Designing a minibinder for Streptomyces GrpE

The target is GrpE from Streptomyces, a member of a family known for helping the chaperone DnaK exchange nucleotides. The sequence used may cover only one domain.

Target sequence: MPSTPPGAGTPTSASPTPTPPPLTAPVALEADALVELATAVWRLCNKVEAAEGTSAGVRRHLDAVVDALVESGVQTRSYDGTVFDPGLRMRVLAYQPMAGLERDEVVETVRPAVYLRGTPLALGEVIVGTPQEESDEAGGVAQ

Starting binder, 90 residues: MSEAEEIFREADKELIEKYGEERAKEGLKELYEKYPDKDGDEAAREFIRFFSGSGFSPLPGPSYRAFIRLIRDSDDREEILRLLRYAIER

Backbone model:
């Protein structure tokens, strides 16, 4: 019968190591870095949508990346086909005169708007189509 | 002639008409030099800004915009580079 002295010695326990942070603990990430990540994912989505023959496996992995961003509260938005509205905060990269337009309209999103839980982190960068009068193109008189 | 070549030739005409041959060539040369090392979207964005500056100048025309889409989306970047080189050397 093994006898142990009273007051059993404290086992050599692990040092008083700080508890590691929970895996779900909040972390700080610079907004610019988050914007560039979200923009890169948005570009990848566009290329996959335009490509023929992208495997279903690749599409599923991309969907999982997008889902993870959405679950974290990150969203991107494109404005293609939207009537240009000053209330939609966006950066106009260039204007494109186009016949057949009755008003300014976003014809291409070059960079998406990026939101975190509804807060804008980056403005979309767009090309705006502008109305072009179908009049005589006599270029003799500059106004 | 490929569809990409037709779009590029018309876009080049639009650039020359709006900015003159020397300015058009400068922009195409800068794109040629940067395109191999950049994502197509970034290359297109920089090319647009080369000509539009702060973004308030009108773009040259519809074929220019079609060419912007080619820069962004083409899987045949060697073709784009060949077209750019030809225009630079014209």
């Amino acid at each position: 019968m093994p006898s142990t002295p009273p007051g059993a010695g404290t086992p050599t326990s692990a040092s008083p190591t700080p508890t590691p942070p929970p895996l779900t603990a909040p972390v700080a990430l610079e907004a610019d870095a988050l914007v560039e990540l979200a923009t890169a994912v948005w570009r990848l989505c566009n290329k996959v949508e335009a490509a023929e023959g992208t495997s279903a496996g690749v599409r599923r992995h991309l969907d999982a990346v997008v889902d993870a961003l959405v679950e974290s509260g990150v969203q991107t938005r494109s404005y293609d086909g939207t009537v240009f509205d000053p209330g939609l905060r966006m950066r106009v990269l260039a204007y494109q005169p186009m016949a057949g337009l009755e008003r300014d309209e976003v014809v291409e999103t070059v960079r998406p708007a990026v939101y975190l839980r509804g807060t804008p982190l980056a403005l979309g960068e767009v090309i705006v189509g502008t109305p072009q009068e179908e009049s005589d193109e006599a270029g003799g008189v500059a106004q | 002639m490929s569809e990409a070549e037709e779009i590029f030739r018309e876009a080049d005409k639009e650039l020359i008409e709006k900015y003159g041959e020397e300015r058009a060539k400068e922009g195409l040369k800068e794109l040629y030099e940067k395109y191999p090392d950049k994502d197509g979207d970034e290359a297109a964005r920089e090319f647009i800004r080369f000509f539009s500056g702060s973004g308030f100048s009108p773009l040259p025309g519809p074929s220019y915009r079609a060419f912007i889409r080619l820069i962004r989306d083409s899987d045949d970047r060697e073709e784009i580079l060949r077209l750019l080189r030809y225009a630079i050397e014209r």

The site on GrpE combines helical residues (Trp42, Arg43, Lys47), strand residues (Ala94 to Pro97, Val107 to Arg111, Glu125, Ile127) and loop residues (Arg91, Leu93). Every structure and binding outcome here comes from a prediction model, not from an experiment. Each variant carries mutations in the binder and is compared with the template, the best design up to that point.

Q: The starting binder cannot be placed reliably on GrpE, so its contacts are unknown. What follows from F56D in a loop and P62T in helix 4?

A: The pair is predicted to boost binding, and the variant becomes the template. Binder Asp56 only grazes target Tyr95, and Thr62 only grazes target Gln96. Such faint contacts do not explain the gain, and neither mutation can be credited alone.

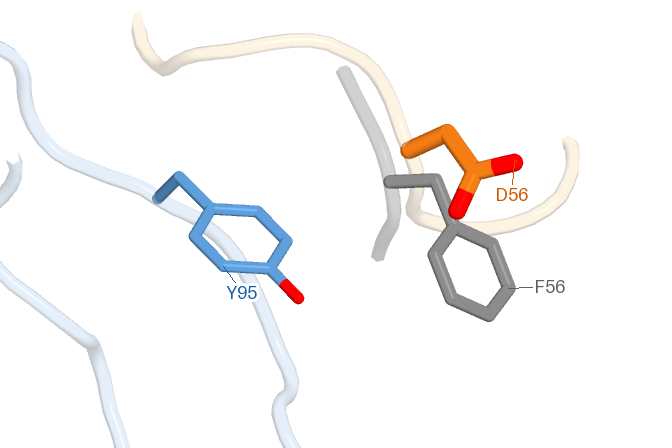
F56D near target Tyr95, with the old side chain gray, the new one orange and target residues blue. In every panel, a dashed line is a polar contact in that particular model; a bond that most other predictions lack is treated as absent in the text.

Q: Binder Pro58, in the same loop, rests against target Pro97. What does P58V do?

A: The modelled interaction gets stronger, and Val58 is kept. It still lies against target Pro97, while binder Ser57 gains a backbone hydrogen bond with the backbone of target Tyr95. Binder Arg69 loses its packing with target Glu108. Valine favors an extended backbone, which probably helps the loop align with the target strand.

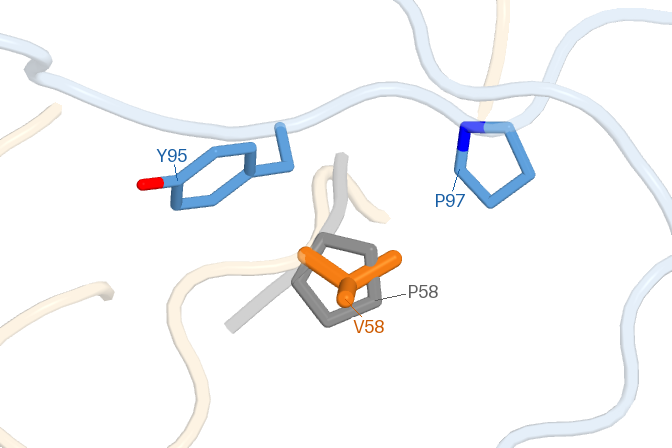
P58V with target Tyr95 and Pro97.

Q: Binder Glu42 in helix 3 brushes target Arg111, and loop residue Ser57 both leans on target Tyr95 and bonds to its backbone. How do E42D and S57G fare?

A: This variant outperforms the template in silico and replaces it. Asp42 forms salt bridges with target Arg43 and Arg111, though it also nears the like charge of target Glu36. Gly57 gives up the packing but keeps the backbone bond, which needs no side chain. Either mutation could be responsible.

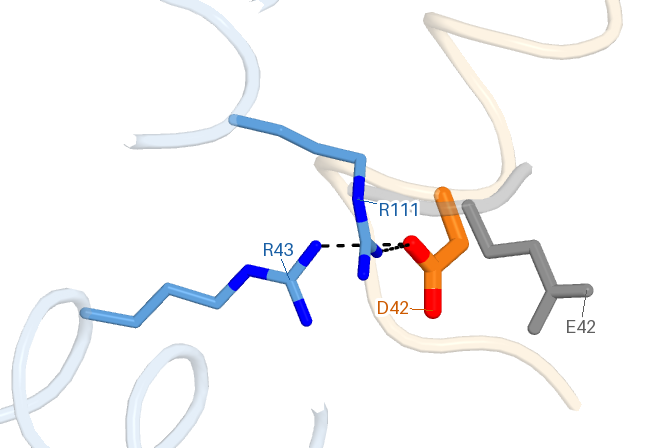
E42D with target Arg43 and Arg111.

Q: Binder Asp42 has those salt bridges, and Asp73 in helix 4 hydrogen-bonds through its backbone to target Lys47. What comes of D42Q with D73A?

A: Together they are predicted to stabilize the complex, and both are carried forward. Gln42 has no lasting target contact, so the bridges and the repulsion from target Glu36 both disappear. Ala73 keeps the backbone bond, and binder Asp75 gains a salt bridge with target Lys47. Removing one acid may let its neighbor engage the lysine.

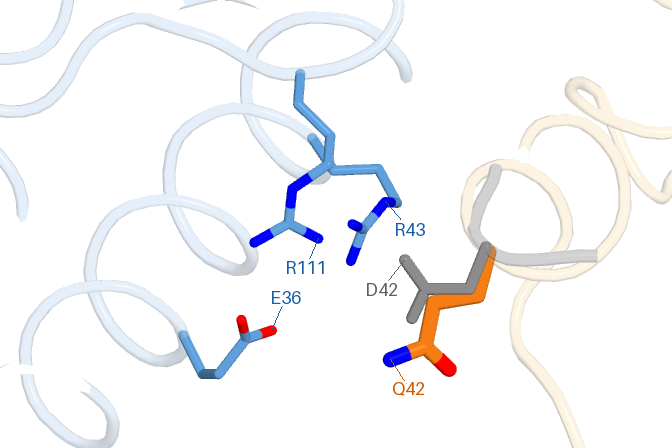
D42Q with target Glu36, Arg43 and Arg111.

Q: Neither Gln42 nor Ser52, both in binder helix 3, has a steady partner on the target. What is the effect of Q42D plus S52N?

A: Predicted binding is essentially unchanged, and the template stays. Asp42 bridges to target Arg43 and Arg111 again, and Asn52 hydrogen-bonds to the backbone of target Leu93. Binder Leu59, however, loses contact with target Ile127, so gains and losses may cancel.

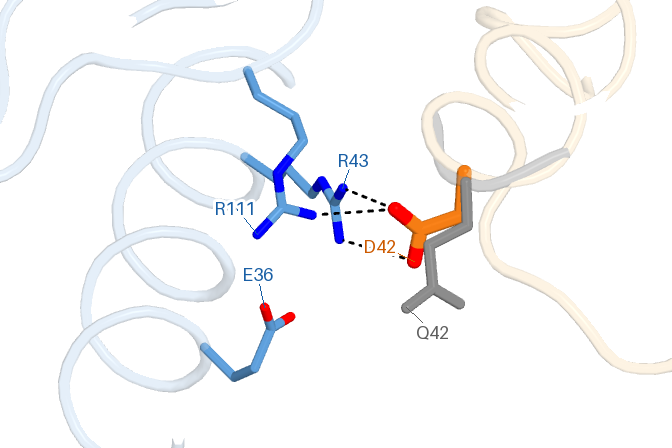
Q42D, from the variant with S52N, beside target Glu36, Arg43 and Arg111.

Q: What about Q42D alone, again replacing a binder glutamine that stays clear of the target?

A: The modelled interaction is about as strong as before, so Gln42 remains. The salt bridges to target Arg43 and Arg111 return without evident benefit, perhaps because exposed charges are already well served by water. This suggests that D73A supplied the earlier gain from D42Q with D73A.

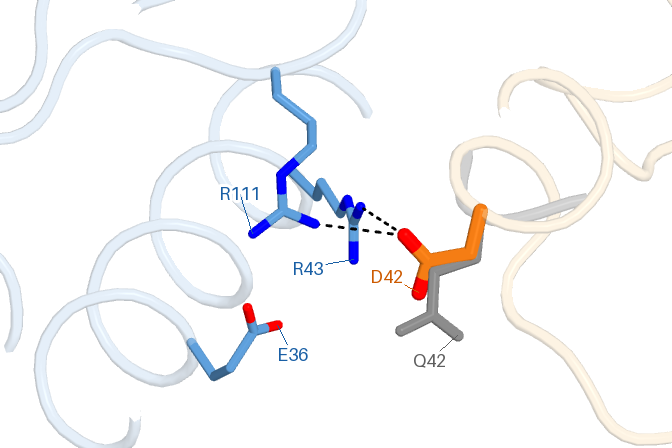
Q42D with target Glu36, Arg43 and Arg111.

Q: Binder loop residue Asp39 nestles against target Arg43 in a salt bridge, and the backbone of Ala73 bonds to target Lys47. How does D39Y with A73D compare?

A: It underperforms in silico and is dropped. Tyr39 only skims target Arg43, while Asp73 retains the backbone bond. Binder Asp41 shifts its packing from target Arg43 to Arg111, gaining a salt bridge there, and binder Arg65 loses a hydrogen bond to the backbone of target Val107. Losing the charge pair at 39 and undoing D73A could both contribute.

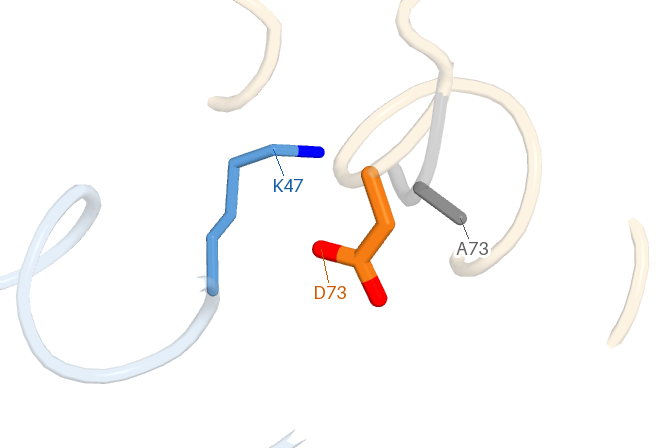
A73D with target Lys47.

Q: Binder Arg65 in helix 4 lies against target Gln96 and Val107, bonds to the Val107 backbone and pairs with target Glu108. Loop residue Asp75 pairs with target Lys47. What happens with R65W and D75R?

A: They are predicted to diminish binding sharply and are discarded. The model can no longer dock the binder with confidence. Tryptophan cannot replace arginine's salt bridge, and Arg75 would bring positive charge toward a lysine, so either may be to blame.

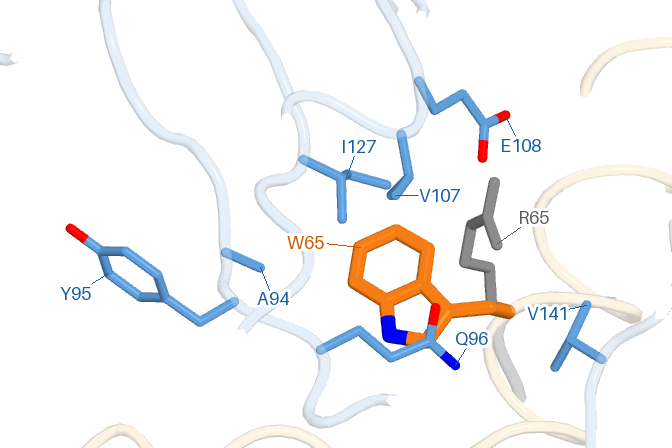
R65W overlaid on the template's pose, near target Gln96, Val107 and Glu108.

Q: Binder Leu84 in helix 5 makes no regular contact with GrpE. What does L84I do?

A: The modelled interaction gets weaker, so Leu84 stays. Ile84 is also away from the target, and contacts offer no explanation. Isoleucine branches closer to the backbone and may suit the binder's own helix less well.

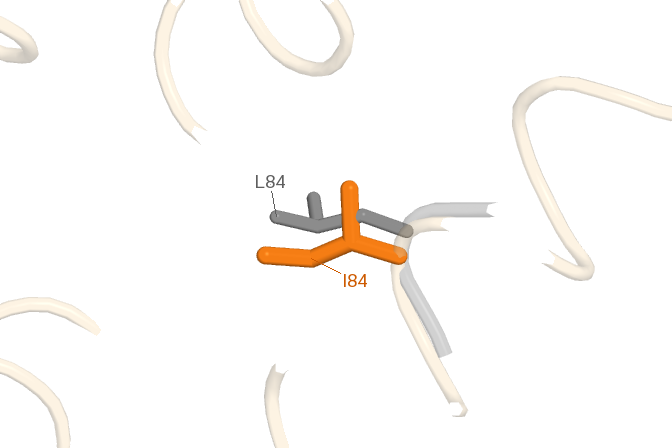
L84I, with no target residue near enough to be drawn.

Q: Binder loop residue Gly61 grazes target Gln96. Arg72 in helix 4 forms a salt bridge with target Glu108, bonds to the backbone of target Thr109 and rests on target Val110. How do G61Q and R72K fare?

A: The variant falls far below the template in silico and is set aside. Gln61 and Lys72 keep their predecessors' contacts. Binder Leu59 loses its packing with target Gln96, while binder Asp41 gains a bridge to target Arg111 and Ile48 reaches target Ile127. These shifts hardly explain so large a drop; the loop may need glycine's flexibility, or lysine may hold its partners less firmly.

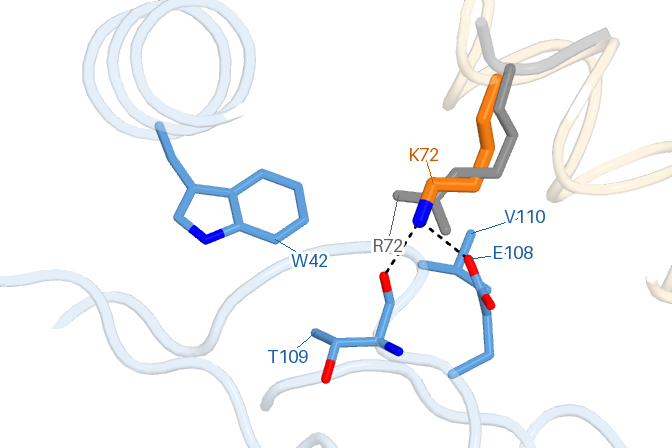
R72K, from the variant with G61Q, beside target Glu108, Thr109 and Val110.

Q: Binder Arg45 in helix 3 lies against target Leu93, Arg111 and Glu125, pairing with Glu125 despite the nearby positive charges of target Arg91 and Arg111. Binder Arg72 engages target Glu108 to Val110. What follows from R45E with R72Y?

A: The pair is predicted to destabilize the complex greatly and is not kept. Glu45 bridges to target Arg43 and Arg111, and binder Arg49 takes up target Glu125. Tyr72 abandons the strand for a backbone bond to target Lys47. Binder Asp39 loses its bridge to target Arg43, and binder Ala73 and Asp75 let go of Lys47. The new charge pairs apparently cannot repay these losses.

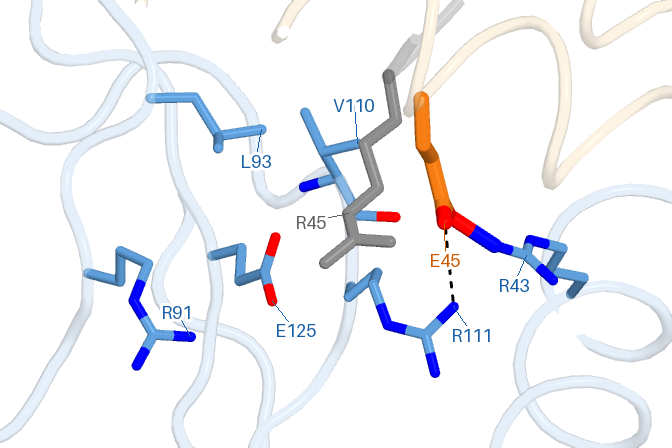
R45E with target Arg43, Leu93, Arg111 and Glu125.

Q: Binder Arg45 pairs with target Glu125. Loop residue Leu59 fits against target Ala94, Gln96 and Ile127 and shares backbone hydrogen bonding with target Tyr95. What do R45K and L59P do?

A: The modelled interaction gets much weaker, and the template is retained. No dependable binding arrangement emerges. Proline lacks the amide hydrogen used in strand pairing, making it a plausible cause, though the shorter lysine may also matter.

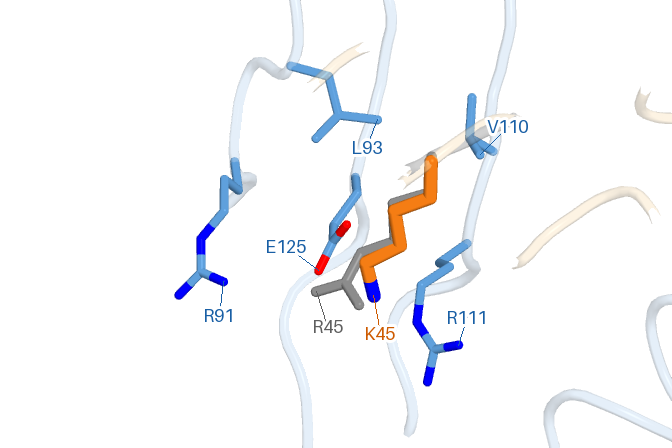
R45K overlaid on the template's pose, near target Leu93, Arg111 and Glu125.

Q: Binder Asp41 in helix 3 sits against target Arg43 in a salt bridge, one turn from binder Arg45 and its partner, target Glu125. What is the result of D41F with R45Y?

A: This pair is predicted to diminish binding severely and is rejected. The binder's position becomes uncertain. Neutral aromatic rings can form neither salt bridge and probably fit this charged patch poorly.

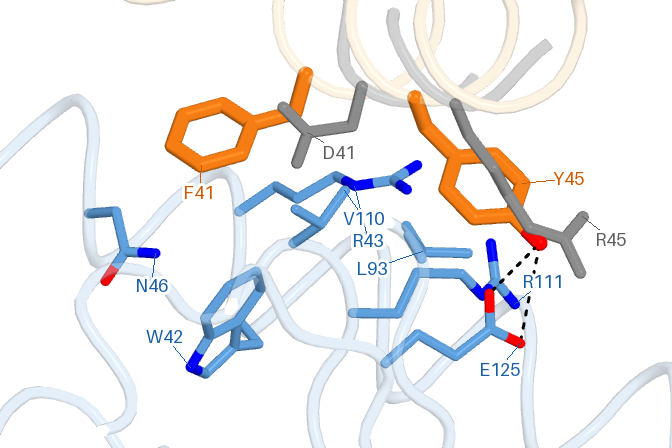
R45Y and D41F with target Trp42, Arg43, Arg111 and Glu125.

Q: Binder Ile48 in helix 3 touches target Leu93. How does I48L compare?

A: It underperforms by a wide margin in silico, so Ile48 stays. Leu48 still meets target Leu93, leaving the drop unexplained by contacts. Isoleucine's exact shape may matter, at the interface or within the binder.

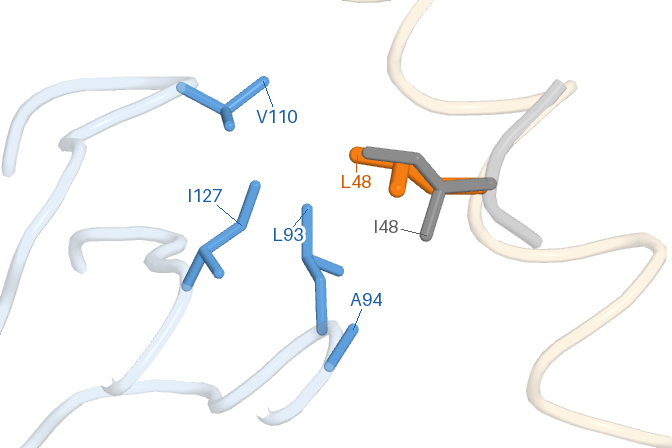
I48L with target Leu93, Ala94, Val110 and Ile127.

Q: Binder Asp41 pairs with target Arg43. What does D41N do by itself?

A: It is predicted to destabilize the complex heavily, and Asp41 is retained. The model finds no trustworthy placement. Asparagine is similar in size but neutral, which points to the negative charge as the key feature. Losing it could also suffice to explain the result of D41F with R45Y.

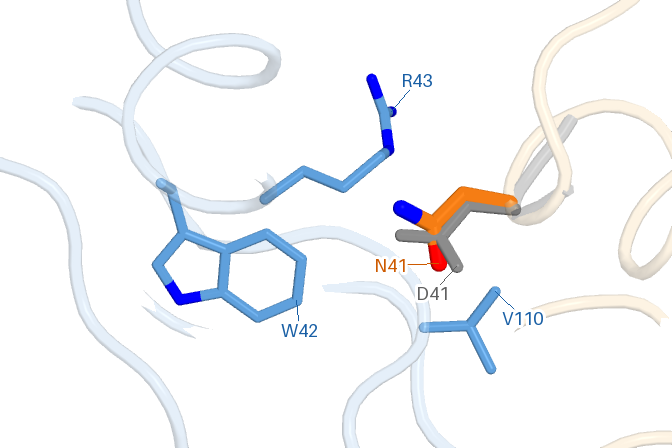
D41N overlaid on the template's pose, near target Trp42, Arg43 and Val110.

Q: Binder Leu59 lies along the target strand around Tyr95, and binder Arg72 pairs with target Glu108. How do L59F and R72E fare?

A: The modelled interaction gets far weaker, and neither mutation is adopted. The docking is again unreliable. Phenylalanine may be too bulky for the space beside target Ile127, and Glu72 would face a like charge, but their effects cannot be separated.

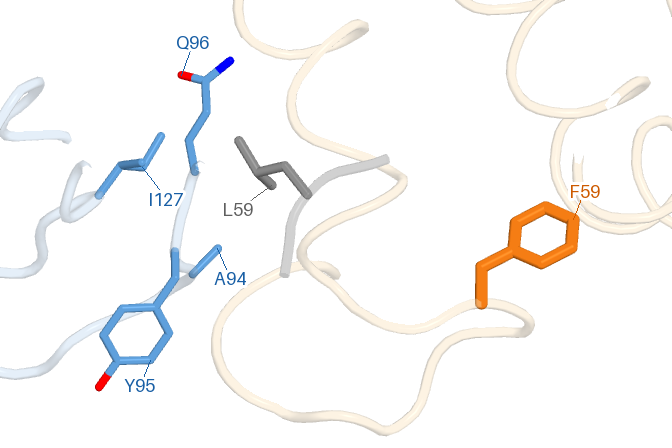
L59F overlaid on the template's pose, near target Ala94, Tyr95, Gln96 and Ile127.

Q: Binder Ile48 contacts target Leu93, while Ala66 in helix 4 has no consistent target contact. What comes of I48M with A66R?

A: The two are predicted to diminish binding greatly and are left behind. Met48 only brushes target Leu93, and Arg66 finds no target partner. Binder Asp41 gains a bridge to target Arg111, but Asp39 loses its bridge to target Arg43 and Arg45 its packing with target Glu125. As with I48L, isoleucine's shape may be missed, though A66R could contribute.

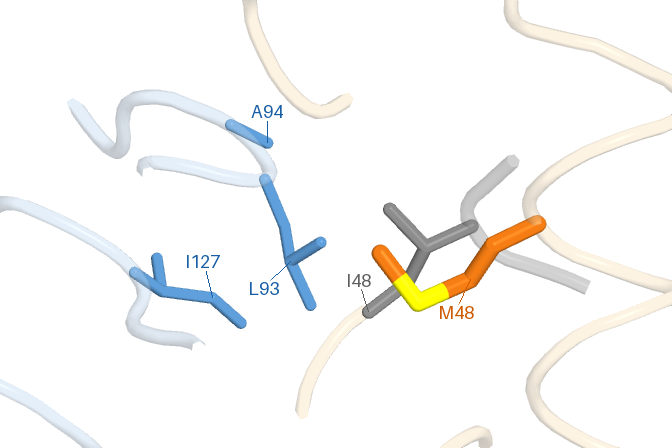
I48M with target Leu93, Ala94 and Ile127.

Q: Binder Ala66 stands off the target, while Arg72 engages target Glu108, Thr109 and Val110. What happens with A66R and R72K?

A: The variant strongly underperforms in silico, and the template stands. Lys72 preserves the contacts and Arg66 adds none, so contacts do not account for the loss. Each mutation appears in another much weaker pair, but neither is tested alone.

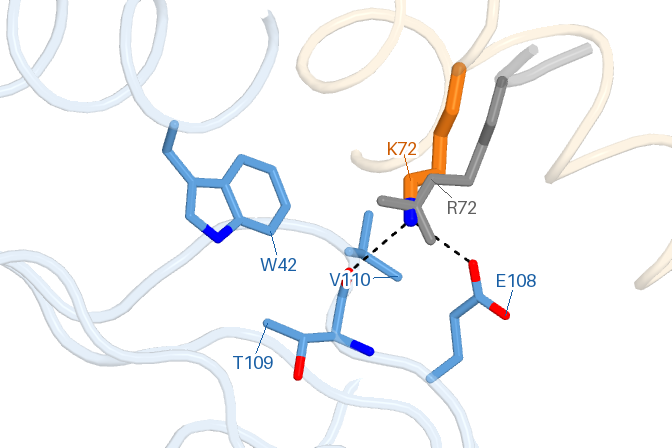
R72K, from the variant with A66R, beside target Glu108, Thr109 and Val110.

The best design overall is the template established by D42Q with D73A. Relative to the start it carries E42Q, F56D, S57G, P58V, P62T and D73A, and it is predicted to bind far better, with a confidently modelled interface.

Final sequence: MSEAEEIFREADKELIEKYGEERAKEGLKELYEKYPDKDGDQAAREFIRFFSGSGDGVLPGTSYRAFIRLIRASDDREEILRLLRYAIER

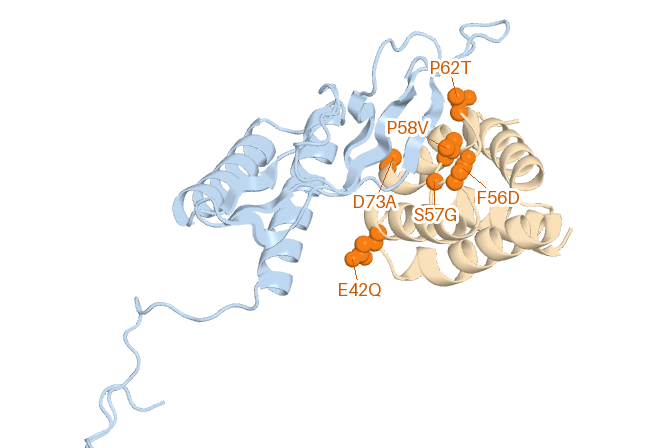
The final complex, with the target pale blue, the binder pale orange and side chains that differ from the start as orange spheres.

For this target, the predictions favor a binder loop that pairs with the backbone of target Tyr95 through Gly57 and Leu59. Binder Val58 covers target Pro97, and the Leu59 side chain fits against target Ala94, Gln96 and Ile127. Target Leu93 is met by binder Arg45, Arg49 and Ile48, where isoleucine is preferred even to leucine.

Around these contacts, the predictions favor matched charges: binder Asp41 and Asp39 for target Arg43, Asp75 for target Lys47, Arg45 for target Glu125, and Arg65, Arg69 and Arg72 for target Glu108. Support is clearest for Asp41, since the other charges are changed only in pairs or, for Arg69, not at all. Alanine appears to suit binder position 73, while extra salt bridges from position 42 bring no predicted benefit.

The predictions argue against neutralizing Asp41 and against swapping Ile48 or Leu84 for their isomers. With less certainty, they also disfavor proline or phenylalanine at binder position 59, glutamine at 61, arginine at 66, any of the tested replacements for Arg45 and Arg72, and aromatic or reversed-charge side chains in place of the binder's salt bridges.